# Antibody Fv variants against a DUF4258 domain-containing protein from Propionibacteriales

Target sequence: MRLIIRGHALQRMRERHVTREDVENALRGRWLTLPERQNGIQYEGPGLDGRTLKVWLLPPGYVNEDTTMVLKSVAWKDEEGT

Starting heavy (VH) and light (VL) chains, each numbered sequentially: VH: EVKLEESGGGLVQPGGSMKLSCAASGFASEGYFIDWVRQSPEKGLEWVAEIRNKANNYATNYAESVKGRFTISRDDSRSVVYLQMNNLKPEDTGIYYCTGAALDYWGQGTTLTVSS VL: DIVLTQSPASLAVSLGQRATISCRASESLLYEEWSLLNWFQQKAGQPPKFLIYAAAFLQSGVPARFSGSGSGTDFSLIIHPVEEDDTAVYFCQQPLNRPYTFGGGTKLEIK

In silico complex, binder last:
């Protein structure tokens, strides 16, 4: 999986304690695909500890093992239960 | 190229057992959650079971109609996911698809027929 | 369980015309500001192919003549203009709650 992580996205990962391995696990184990502003795509899936991670990719934003993807941002879903 | 290939289907009598296999290639399948989805003319498409990856403790989920009779498992060293089906009923008849990546990857299916 | 009811069961459309396929959910599929309804296409002898996520958004490689609309409980798949290659069965599917469920399918034929 070729995932480019740059400046802003890297800062978000540090602030929110998200690893590259968390992001890759969430994209491969994703259960939701949601639209995002400016033609990107948002995903929800599990981090390594099972918490739901929100992952935003820059356009085109499709998950593909054979092409390069660019990370826009990440956030743990702050939601209890369900 | 992502590839999922099911095998192990066939004809079986009611009450019998069958084990399906799903061989994955062209991607790091051990990082993925894998689902079985079946299809019949009578019931259409039905989700059957899910197995999560090692990082998520190989957790499993089952449709109520198969719970206690079916067991999903995986062997990451061989890139294979299995579906053990016991106490088969005529309503289990259908095409069984191995799926991944939130139903984005599908195999070609293997056919199970449960009939006297 | 969330029940998805499709209509019509089958539909014949002239080449180049508009096909409209409906899906009604027994419960709202709203999640945040989006409705979680997917559409799949299945050609004879093939597995289903993912077309549309979140009611209206195209998957990779899906032609722009496919579109989706609706929210909450009432949804439509629209194919315009219809081409020969569109002969298939179309399914709606919800990823909101387990068990994840599918509609009964709508068969599209080209006249």
């Amino acid at each position: 999986m070729r995932l480019i992580i740059r400046g802003h996205a890297l800062q978000r990962m540090r602030e929110r304690h998200v690893t590259r391995e968390d992001v890759e696990n969430a994209l491969r184990g994703r259960w939701l695909t949601l639209p995002e502003r400016q033609n990107g795509i948002q995903y929800e899936g599990p981090g390594l500890d099972g918490r739901t991670l929100k992952v935003w990719l820059l356009p085109p934003g499709y998950v593909n093992e054979d092409t390069t993807m660019v990370l826009k941002s990440v956030a743990w879903k702050d939601e209890e239960g369900t | 190229e992502v590839k999922l290939e099911e095998s192990g289907g066939g004809l079986v009598q009611p009450g019998g057992s069958m084990k399906l296999s799903c061989a994955a290639s062209g991607f790091a399948s051990e990082g993925y959650f894998i689902d079985w989805v079946r299809q019949s003319p009578e019931k259409g498409l039905e989700w059957v079971a899910e197995i999560r990856n090692k990082a998520n403790n190989y957790a499993t989920n089952y449709a109520e109609s198969v719970k206690g009779r079916f067991t999903i498992s995986r062997d990451d060293s061989r890139s294979v996911v299995y579906l053990q089906m016991n106490n088969l009923k005529p309503e289990d008849t259908g095409i069984y698809y191995c799926t991944g990546a939130a139903l984005d990857y599908w195999g070609q299916g293997t056919t199970l027929t449960v009939s006297s | 369980d969330i029940v998805l009811t499709q209509s019509p069961a089958s539909l014949a459309v002239s080449l180049g015309q508009r096909a409209t396929i409906s899906c009604r959910a027994s419960e709202s599929l709203l999640y945040e500001e989006w409705s979680l309804l997917n559409w799949f296409q299945q050609k004879a002898g093939q597995p289903p192919k993912f077309l549309i996520y979140a009611a209206a958004f195209l998957q990779s490689g899906v032609p722009a003549r496919f579109s989706g609309s609706g929210s909450g409980t009432d949804f439509s798949l629209i194919i315009h203009p219809v081409e020969e290659d569109d002969t298939a069965v179309y399914f709606c599917q919800q990823p909101l709650n387990r068990p994840y469920t599918f509609g009964g399918g709508t068969k599209l034929e080209i006249k």

All structures and binding outcomes below were predicted by computation, and none was measured.

## Heavy CDR-H1, CDR-H2 and light CDR-L2

The first variant combined heavy Asn53 to Tyr with light Ala54 to Phe, and it ranked far lower than the starting design. Heavy Asn53, in CDR-H2, had hydrogen-bonded to target Asn25, while light Ala54, in CDR-L2, had rested against target Pro35. The variant could not be placed reliably on the target. Either site may have lacked room for an aromatic ring, but the two effects could not be separated.

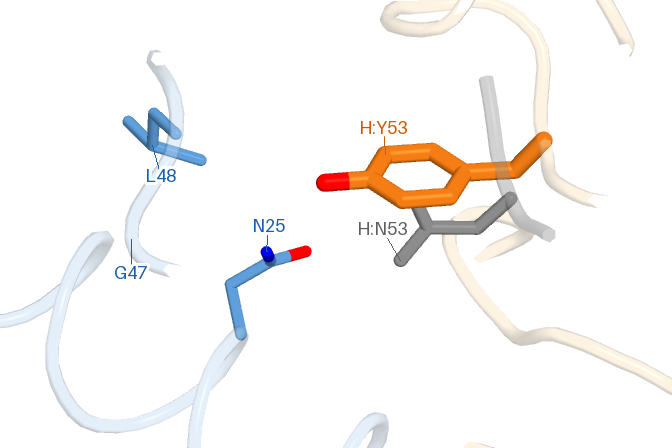
Heavy Asn53 to Tyr, overlaid on the earlier design's pose, with the old side chain gray, the new one orange, and target Asn25, Gly47 and Leu48 blue. Each close-up shows one of several predicted models, with close polar atoms joined by dashes; the text counts only contacts that most of the models share.

Heavy Gly31 to Ile together with light Gln59 to Arg ranked lower than the starting design. In CDR-H1, the glycine had only grazed target Arg28 and Gly29, whereas isoleucine packed against Arg28. In CDR-L2, light residue 59 exchanged a marginal contact with target Tyr62 for a position near target Arg30. Repulsion between the arginines may have outweighed the added packing in this pose.

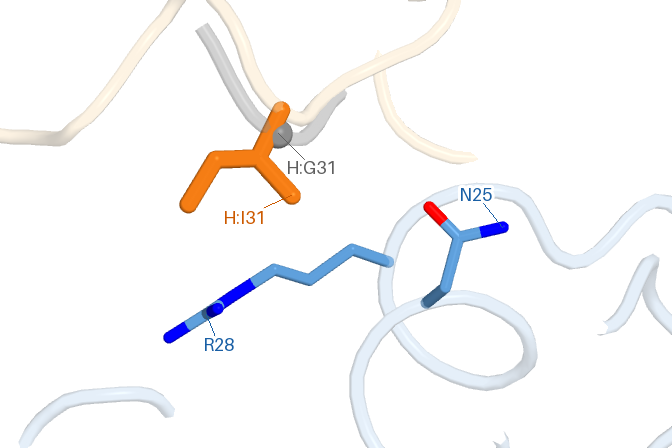
Heavy Gly31 to Ile, with target Asn25 and Arg28.

Pairing heavy Gly31 to Phe with the same light Gln59 to Arg gave a variant that ranked higher, and it became the running best. Heavy Phe31 only brushed target Arg28. Light Arg59 now lay at the edge of target Thr33 and Tyr62, without the close approach to Arg30, and the backbone of light Leu58 lost its hydrogen bond to target Tyr62. Comparison with the previous variant favored Phe over Ile at heavy 31 when light Arg59 was present, although the sparse contacts did not explain the gain over the start. Both substitutions were carried forward.

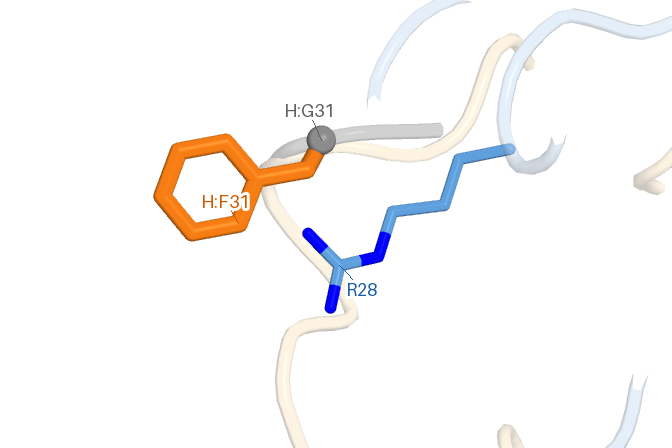
Heavy Gly31 to Phe, with target Arg28.

Light Arg59 to Asp ranked far lower than the running best. The aspartate retained a faint contact with target Tyr62 but none with Thr33. Larger changes appeared in the heavy chain: Ala102 gained a backbone hydrogen bond with target Arg30, but Tyr32 stopped packing on target Glu65, and Asn56 lost both its bond to target Asn25 and its packing on target Pro46. Reversing this peripheral charge may therefore have shifted the whole Fv.

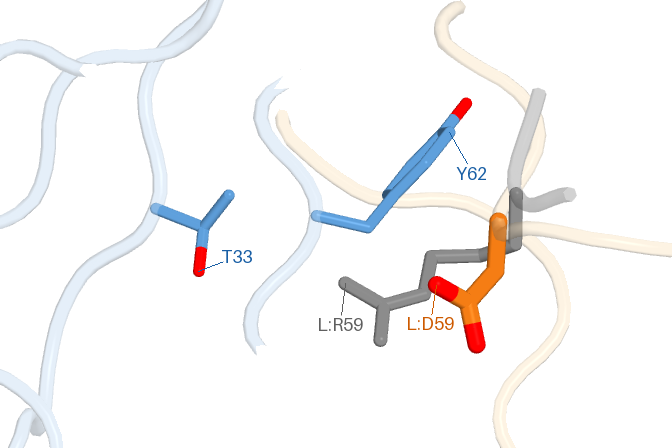
Light Arg59 to Asp, with target Thr33 and Tyr62.

## Heavy and light loops around target Arg28, Pro35 and Pro46

A variant carrying heavy Ala28 to Thr and light Trp34 to Tyr also ranked far lower. Heavy Ala28, in CDR-H1, had been in slight contact with target Arg28 and Glu65, and threonine made no consistent contact. Light Trp34, in CDR-L1, had covered target Leu34, Pro35 and Gln42, while tyrosine reached only Leu34 and Pro35. The smaller ring plausibly buried less of this strand surface, though neither substitution was tested alone.

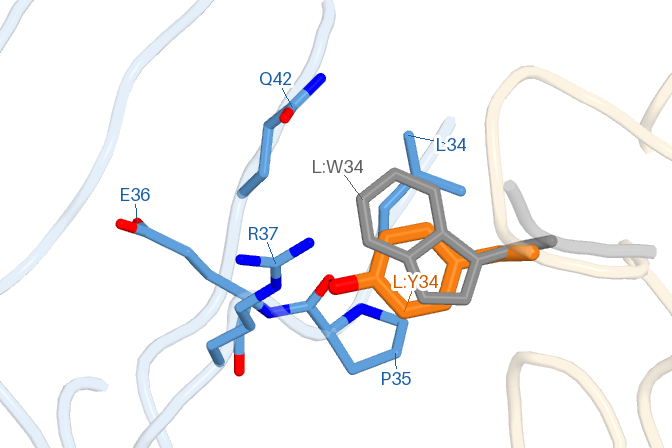
Light Trp34 to Tyr, with target Leu34, Pro35 and Gln42 among the residues drawn.

Heavy Asn56 to Trp with light Phe57 to Leu ranked far below the running best, and no dependable pose was obtained. Heavy Asn56, in CDR-H2, had hydrogen-bonded to target Asn25 and the backbone of Gly47 while packing on Pro46. A bulky indole would be unlikely to reproduce that compact polar arrangement. The light substitution also removed a CDR-L2 ring from target Pro35, so either change could have contributed.

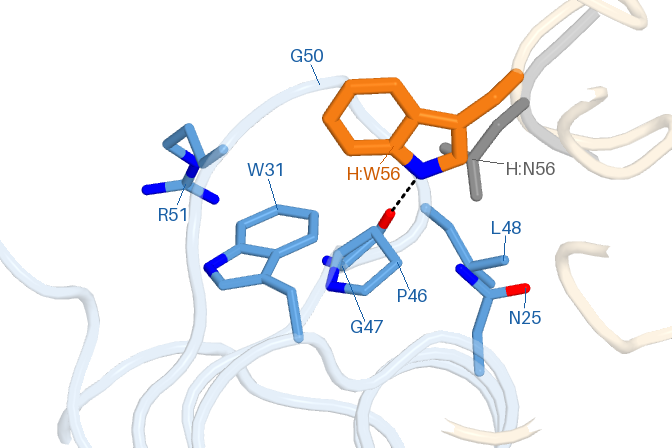
Heavy Asn56 to Trp, with target Asn25, Pro46, Gly47 and nearby residues.

Two adjacent CDR-H1 substitutions, heavy Phe27 to Trp and heavy Ala28 to Leu, together ranked lower. Tryptophan packed on target Glu65 as phenylalanine had, while leucine lost the alanine's slight contacts with target Arg28 and Glu65. The extra bulk thus found no new partner. As with the earlier threonine, a larger residue at heavy 28 failed to engage the target.

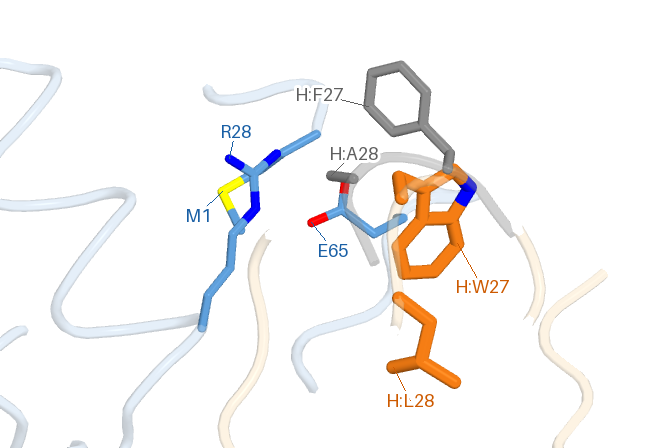
Heavy Phe27 to Trp and heavy Ala28 to Leu, with target Met1, Arg28 and Glu65.

On its own, heavy Phe33 to Tyr ranked lower. Both rings packed on target Gly29 and Pro46, and elsewhere light Glu33 gained a salt bridge to target Arg37. These contacts did not account for the decline. One possibility was that the added hydroxyl, which gained no hydrogen bond to the target, was poorly accommodated beside these nonpolar residues.

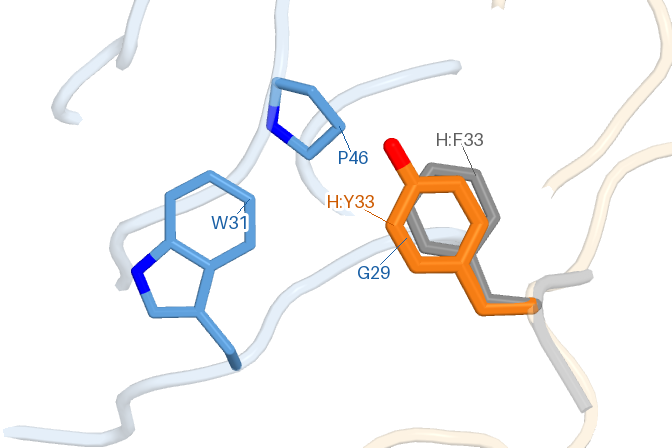
Heavy Phe33 to Tyr, with target Gly29, Trp31 and Pro46.

At the neighboring position, heavy Tyr32 to Phe likewise ranked lower. Tyrosine had packed on target Arg28 and Glu65 and hydrogen-bonded to Glu65, whereas phenylalanine kept only the Arg28 packing. Heavy Asn56 also lost its bond to the backbone of target Gly47. Because the substitution removed only a hydroxyl, that group appeared to tie CDR-H1 to the target's acidic loop residue.

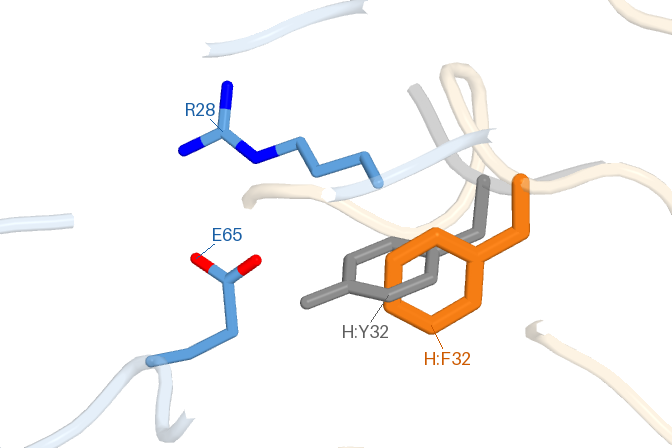
Heavy Tyr32 to Phe, with target Arg28 and Glu65.

Combining heavy Asn56 to Ser with light Leu36 to Lys produced a variant that ranked far lower. Its position on the target was too uncertain for contacts to be assigned. Serine shortened the side chain that had linked target Asn25 and Gly47. Lysine introduced a charge in CDR-L1 where leucine had packed on target Leu32 and Leu34, and burying a charge against leucines is generally costly.

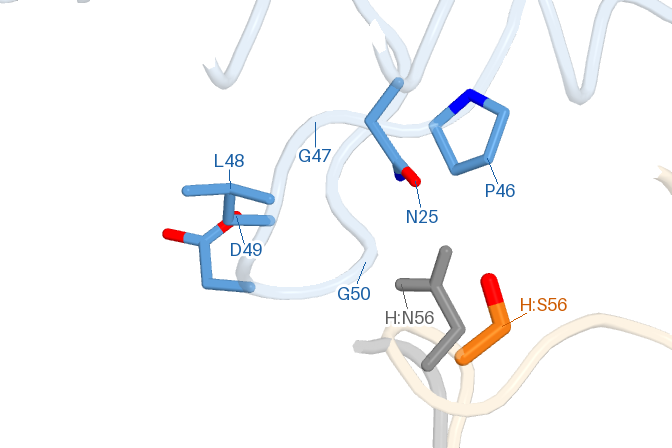
Heavy Asn56 to Ser, with target Asn25, Pro46, Gly47 and the adjoining residues.

## Light-chain contacts with the target strands, and heavy Tyr32

Light Glu32 to Asp, in CDR-L1, ranked lower than the running best. Glutamate had formed a salt bridge with target Lys54 despite lying near the like-charged target Glu44. Aspartate made no stable contact with the target. It carried the same charge on a side chain shorter by one methylene, which suggested that reaching the lysine mattered more than escaping the repulsion.

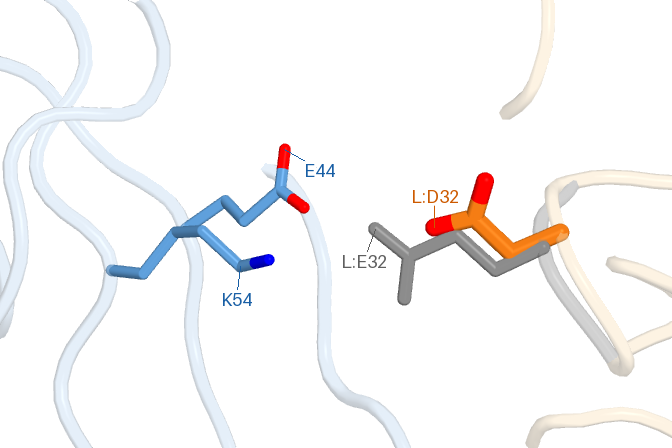
Light Glu32 to Asp, with target Glu44 and Lys54.

With light Phe57 to Ile, the design ranked far lower. Isoleucine still packed on target Pro35, and light Glu33 gained a salt bridge to target Arg37, but heavy Asn56 no longer packed on target Pro46. Aromatic faces stack well against proline rings, and a branched aliphatic side chain may have supported the pose less well. That reading was also consistent with the earlier variant containing light Leu57.

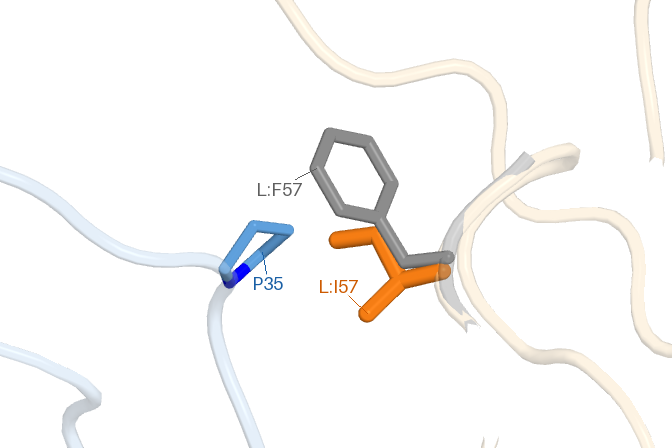
Light Phe57 to Ile beside target Pro35, with the old binder overlaid on the new pose.

Heavy Tyr32 to Lys and light Leu36 to Tyr, introduced together, ranked far lower and left the pose unresolved. Lysine could in principle pair with target Glu65, but it replaced the ring lying on target Arg28 with a like charge. Tyrosine at light 36 required more space against target Leu32 and Leu34 than leucine had. The share due to each substitution remained unknown.

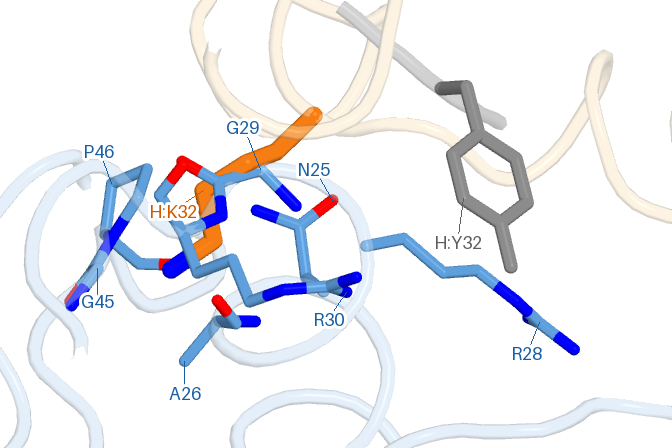
Heavy Tyr32 to Lys, overlaid on the earlier design's pose, with target Arg28, Gly29 and surrounding residues.

The framework substitution light Tyr53 to Trp ranked far lower as well. Tyrosine had lain along target Thr33, Leu34 and Pro35, and with tryptophan no credible complex was predicted. This single change suggested a close fit against the strand, in which a wider ring could not stand in for the phenol.

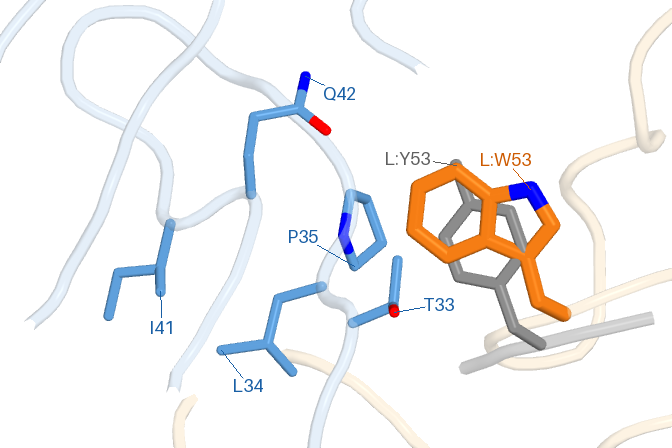
Light Tyr53 to Trp, with target Thr33, Leu34, Pro35, Ile41 and Gln42.

## Heavy-chain contacts from target Asn25 to Pro46

Heavy Arg52 to Gly ranked far below the running best. This CDR-H2 arginine had made only slight contact with target Trp31 and Pro46. Glycine lost those contacts, and heavy Asn56 lost its bond to the backbone of target Gly47. The penalty was large for so little direct contact, suggesting that the arginine helped hold the loop in shape or that glycine made it too flexible.

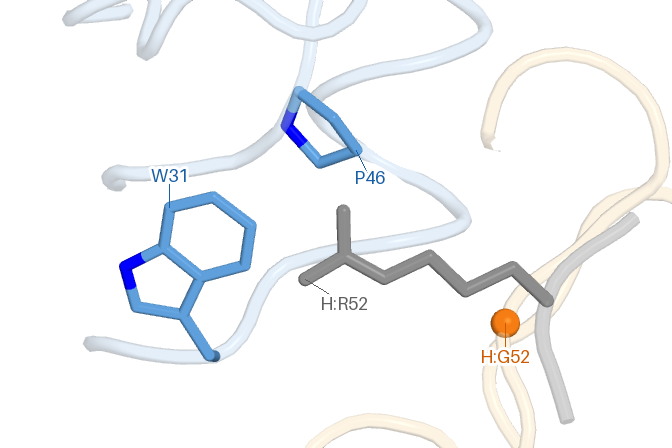
Heavy Arg52 to Gly, with target Trp31 and Pro46.

Tested alone, heavy Asn56 to Ser ranked lower. Serine only skimmed target Asn25 and Pro46 and formed neither of the asparagine's hydrogen bonds, probably because it was too short. The decline was milder than when the same substitution accompanied light Leu36 to Lys, implying that the lysine had added a penalty of its own.

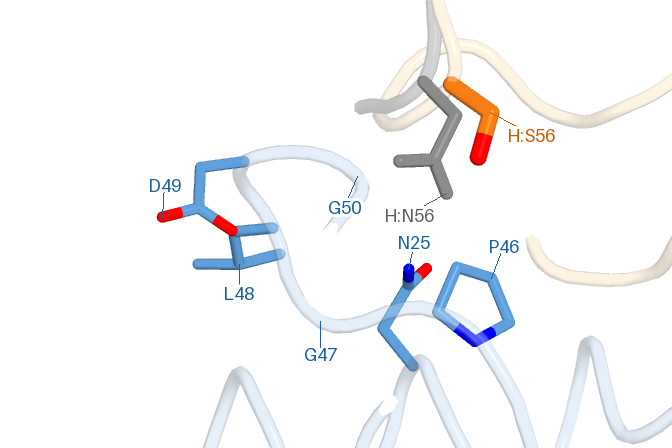
Heavy Asn56 to Ser, with target Asn25, Pro46, Gly47 and neighboring residues.

Heavy Phe33 to Met ranked higher and became the running best. Methionine kept the packing on target Gly29, gave up that on Pro46, and formed a backbone-to-backbone hydrogen bond with target Arg28. Heavy Ala102, in CDR-H3, gained a similar bond with target Arg30, and heavy Glu1 bonded to the backbone of target Glu65. A slimmer, flexible side chain may have let the heavy chain settle closer to the target backbone than either Phe or Tyr had allowed.

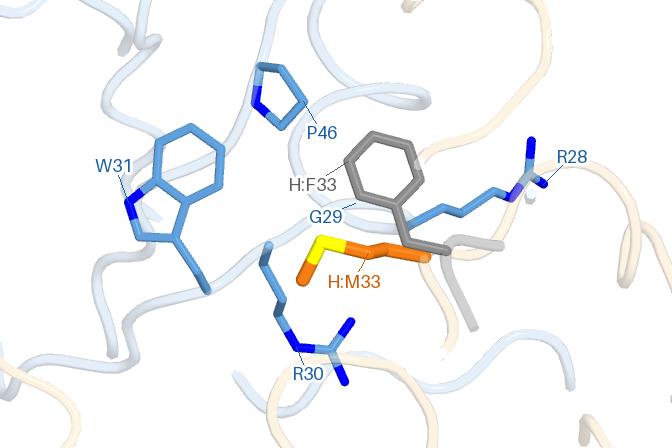
Heavy Phe33 to Met, with target Arg28, Gly29, Arg30, Trp31 and Pro46.

Heavy Met33 to Asn then ranked far lower. Asparagine packed on target Gly29 and hydrogen-bonded to its backbone, but the backbone bond with target Arg28 disappeared. Heavy Phe27 and Phe31 gained packing on target Arg28, as did heavy Ala55 on target Leu48. Meanwhile, heavy Glu1 lost its packing on target Asn64 and its bond to Glu65, and heavy Tyr32 stopped packing on Glu65. The short, polar side chain apparently drew the heavy chain away from that target loop, so reduced bulk alone was not sufficient.

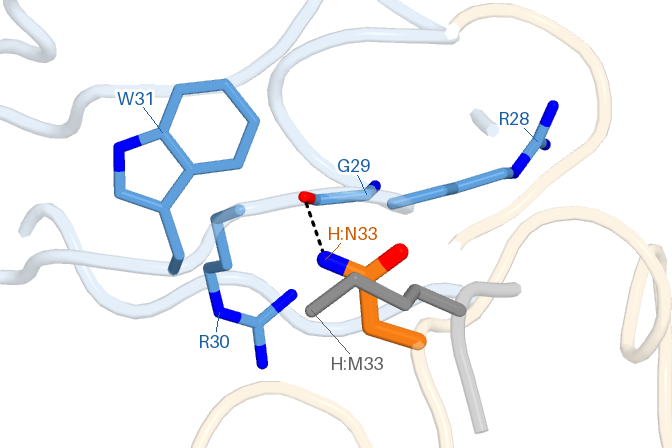
Heavy Met33 to Asn, with target Arg28, Gly29, Arg30 and Trp31.

## The whole interface

The best design overall carried heavy Gly31 to Phe, heavy Phe33 to Met and light Gln59 to Arg. It ranked far higher than the start, and its interface was predicted with confidence.

Final heavy and light sequences: VH: EVKLEESGGGLVQPGGSMKLSCAASGFASEFYMIDWVRQSPEKGLEWVAEIRNKANNYATNYAESVKGRFTISRDDSRSVVYLQMNNLKPEDTGIYYCTGAALDYWGQGTTLTVSS VL: DIVLTQSPASLAVSLGQRATISCRASESLLYEEWSLLNWFQQKAGQPPKFLIYAAAFLRSGVPARFSGSGSGTDFSLIIHPVEEDDTAVYFCQQPLNRPYTFGGGTKLEIK

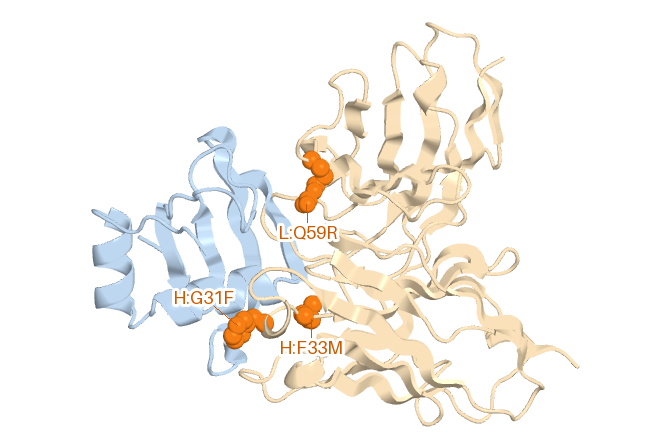
The final complex, with the target pale blue, the binder pale orange and the side chains that differ from the start as orange spheres.

On the heavy chain, the predictions favored a flexible, nonpolar methionine at position 33 against target Gly29, and a tyrosine at 32 that both packed on target Arg28 and hydrogen-bonded to Glu65. In CDR-H2, they favored asparagine at 56, long enough to link target Asn25 and Gly47, with Arg52 beside target Trp31. Heavy Asn53 kept its bond to target Asn25. Heavy Ala102 and Asp104 held target Arg30 through a backbone bond and a salt bridge, although neither was varied.

On the light chain, the favored surface placed Tyr53, Phe57, Trp34 and the small Ala54 around target Pro35, with Leu36 on target Leu32. The evidence for Trp34, Ala54 and Leu36 came only from paired substitutions. Light Glu32 had the length to reach target Lys54, and the unvaried light Tyr31 hydrogen-bonded to target Glu44 and Lys77. At the periphery, heavy Phe31 and light Arg59 were favored as a pair.

The predictions argued against shortening the polar side chains at heavy 56 and light 32, removing the hydroxyl at heavy 32, and placing Tyr or Asn at heavy 33. They also disfavored glycine at heavy 52, charge at light 36, a wider ring at light 53, loss of the ring at light 57, and aspartate at light 59.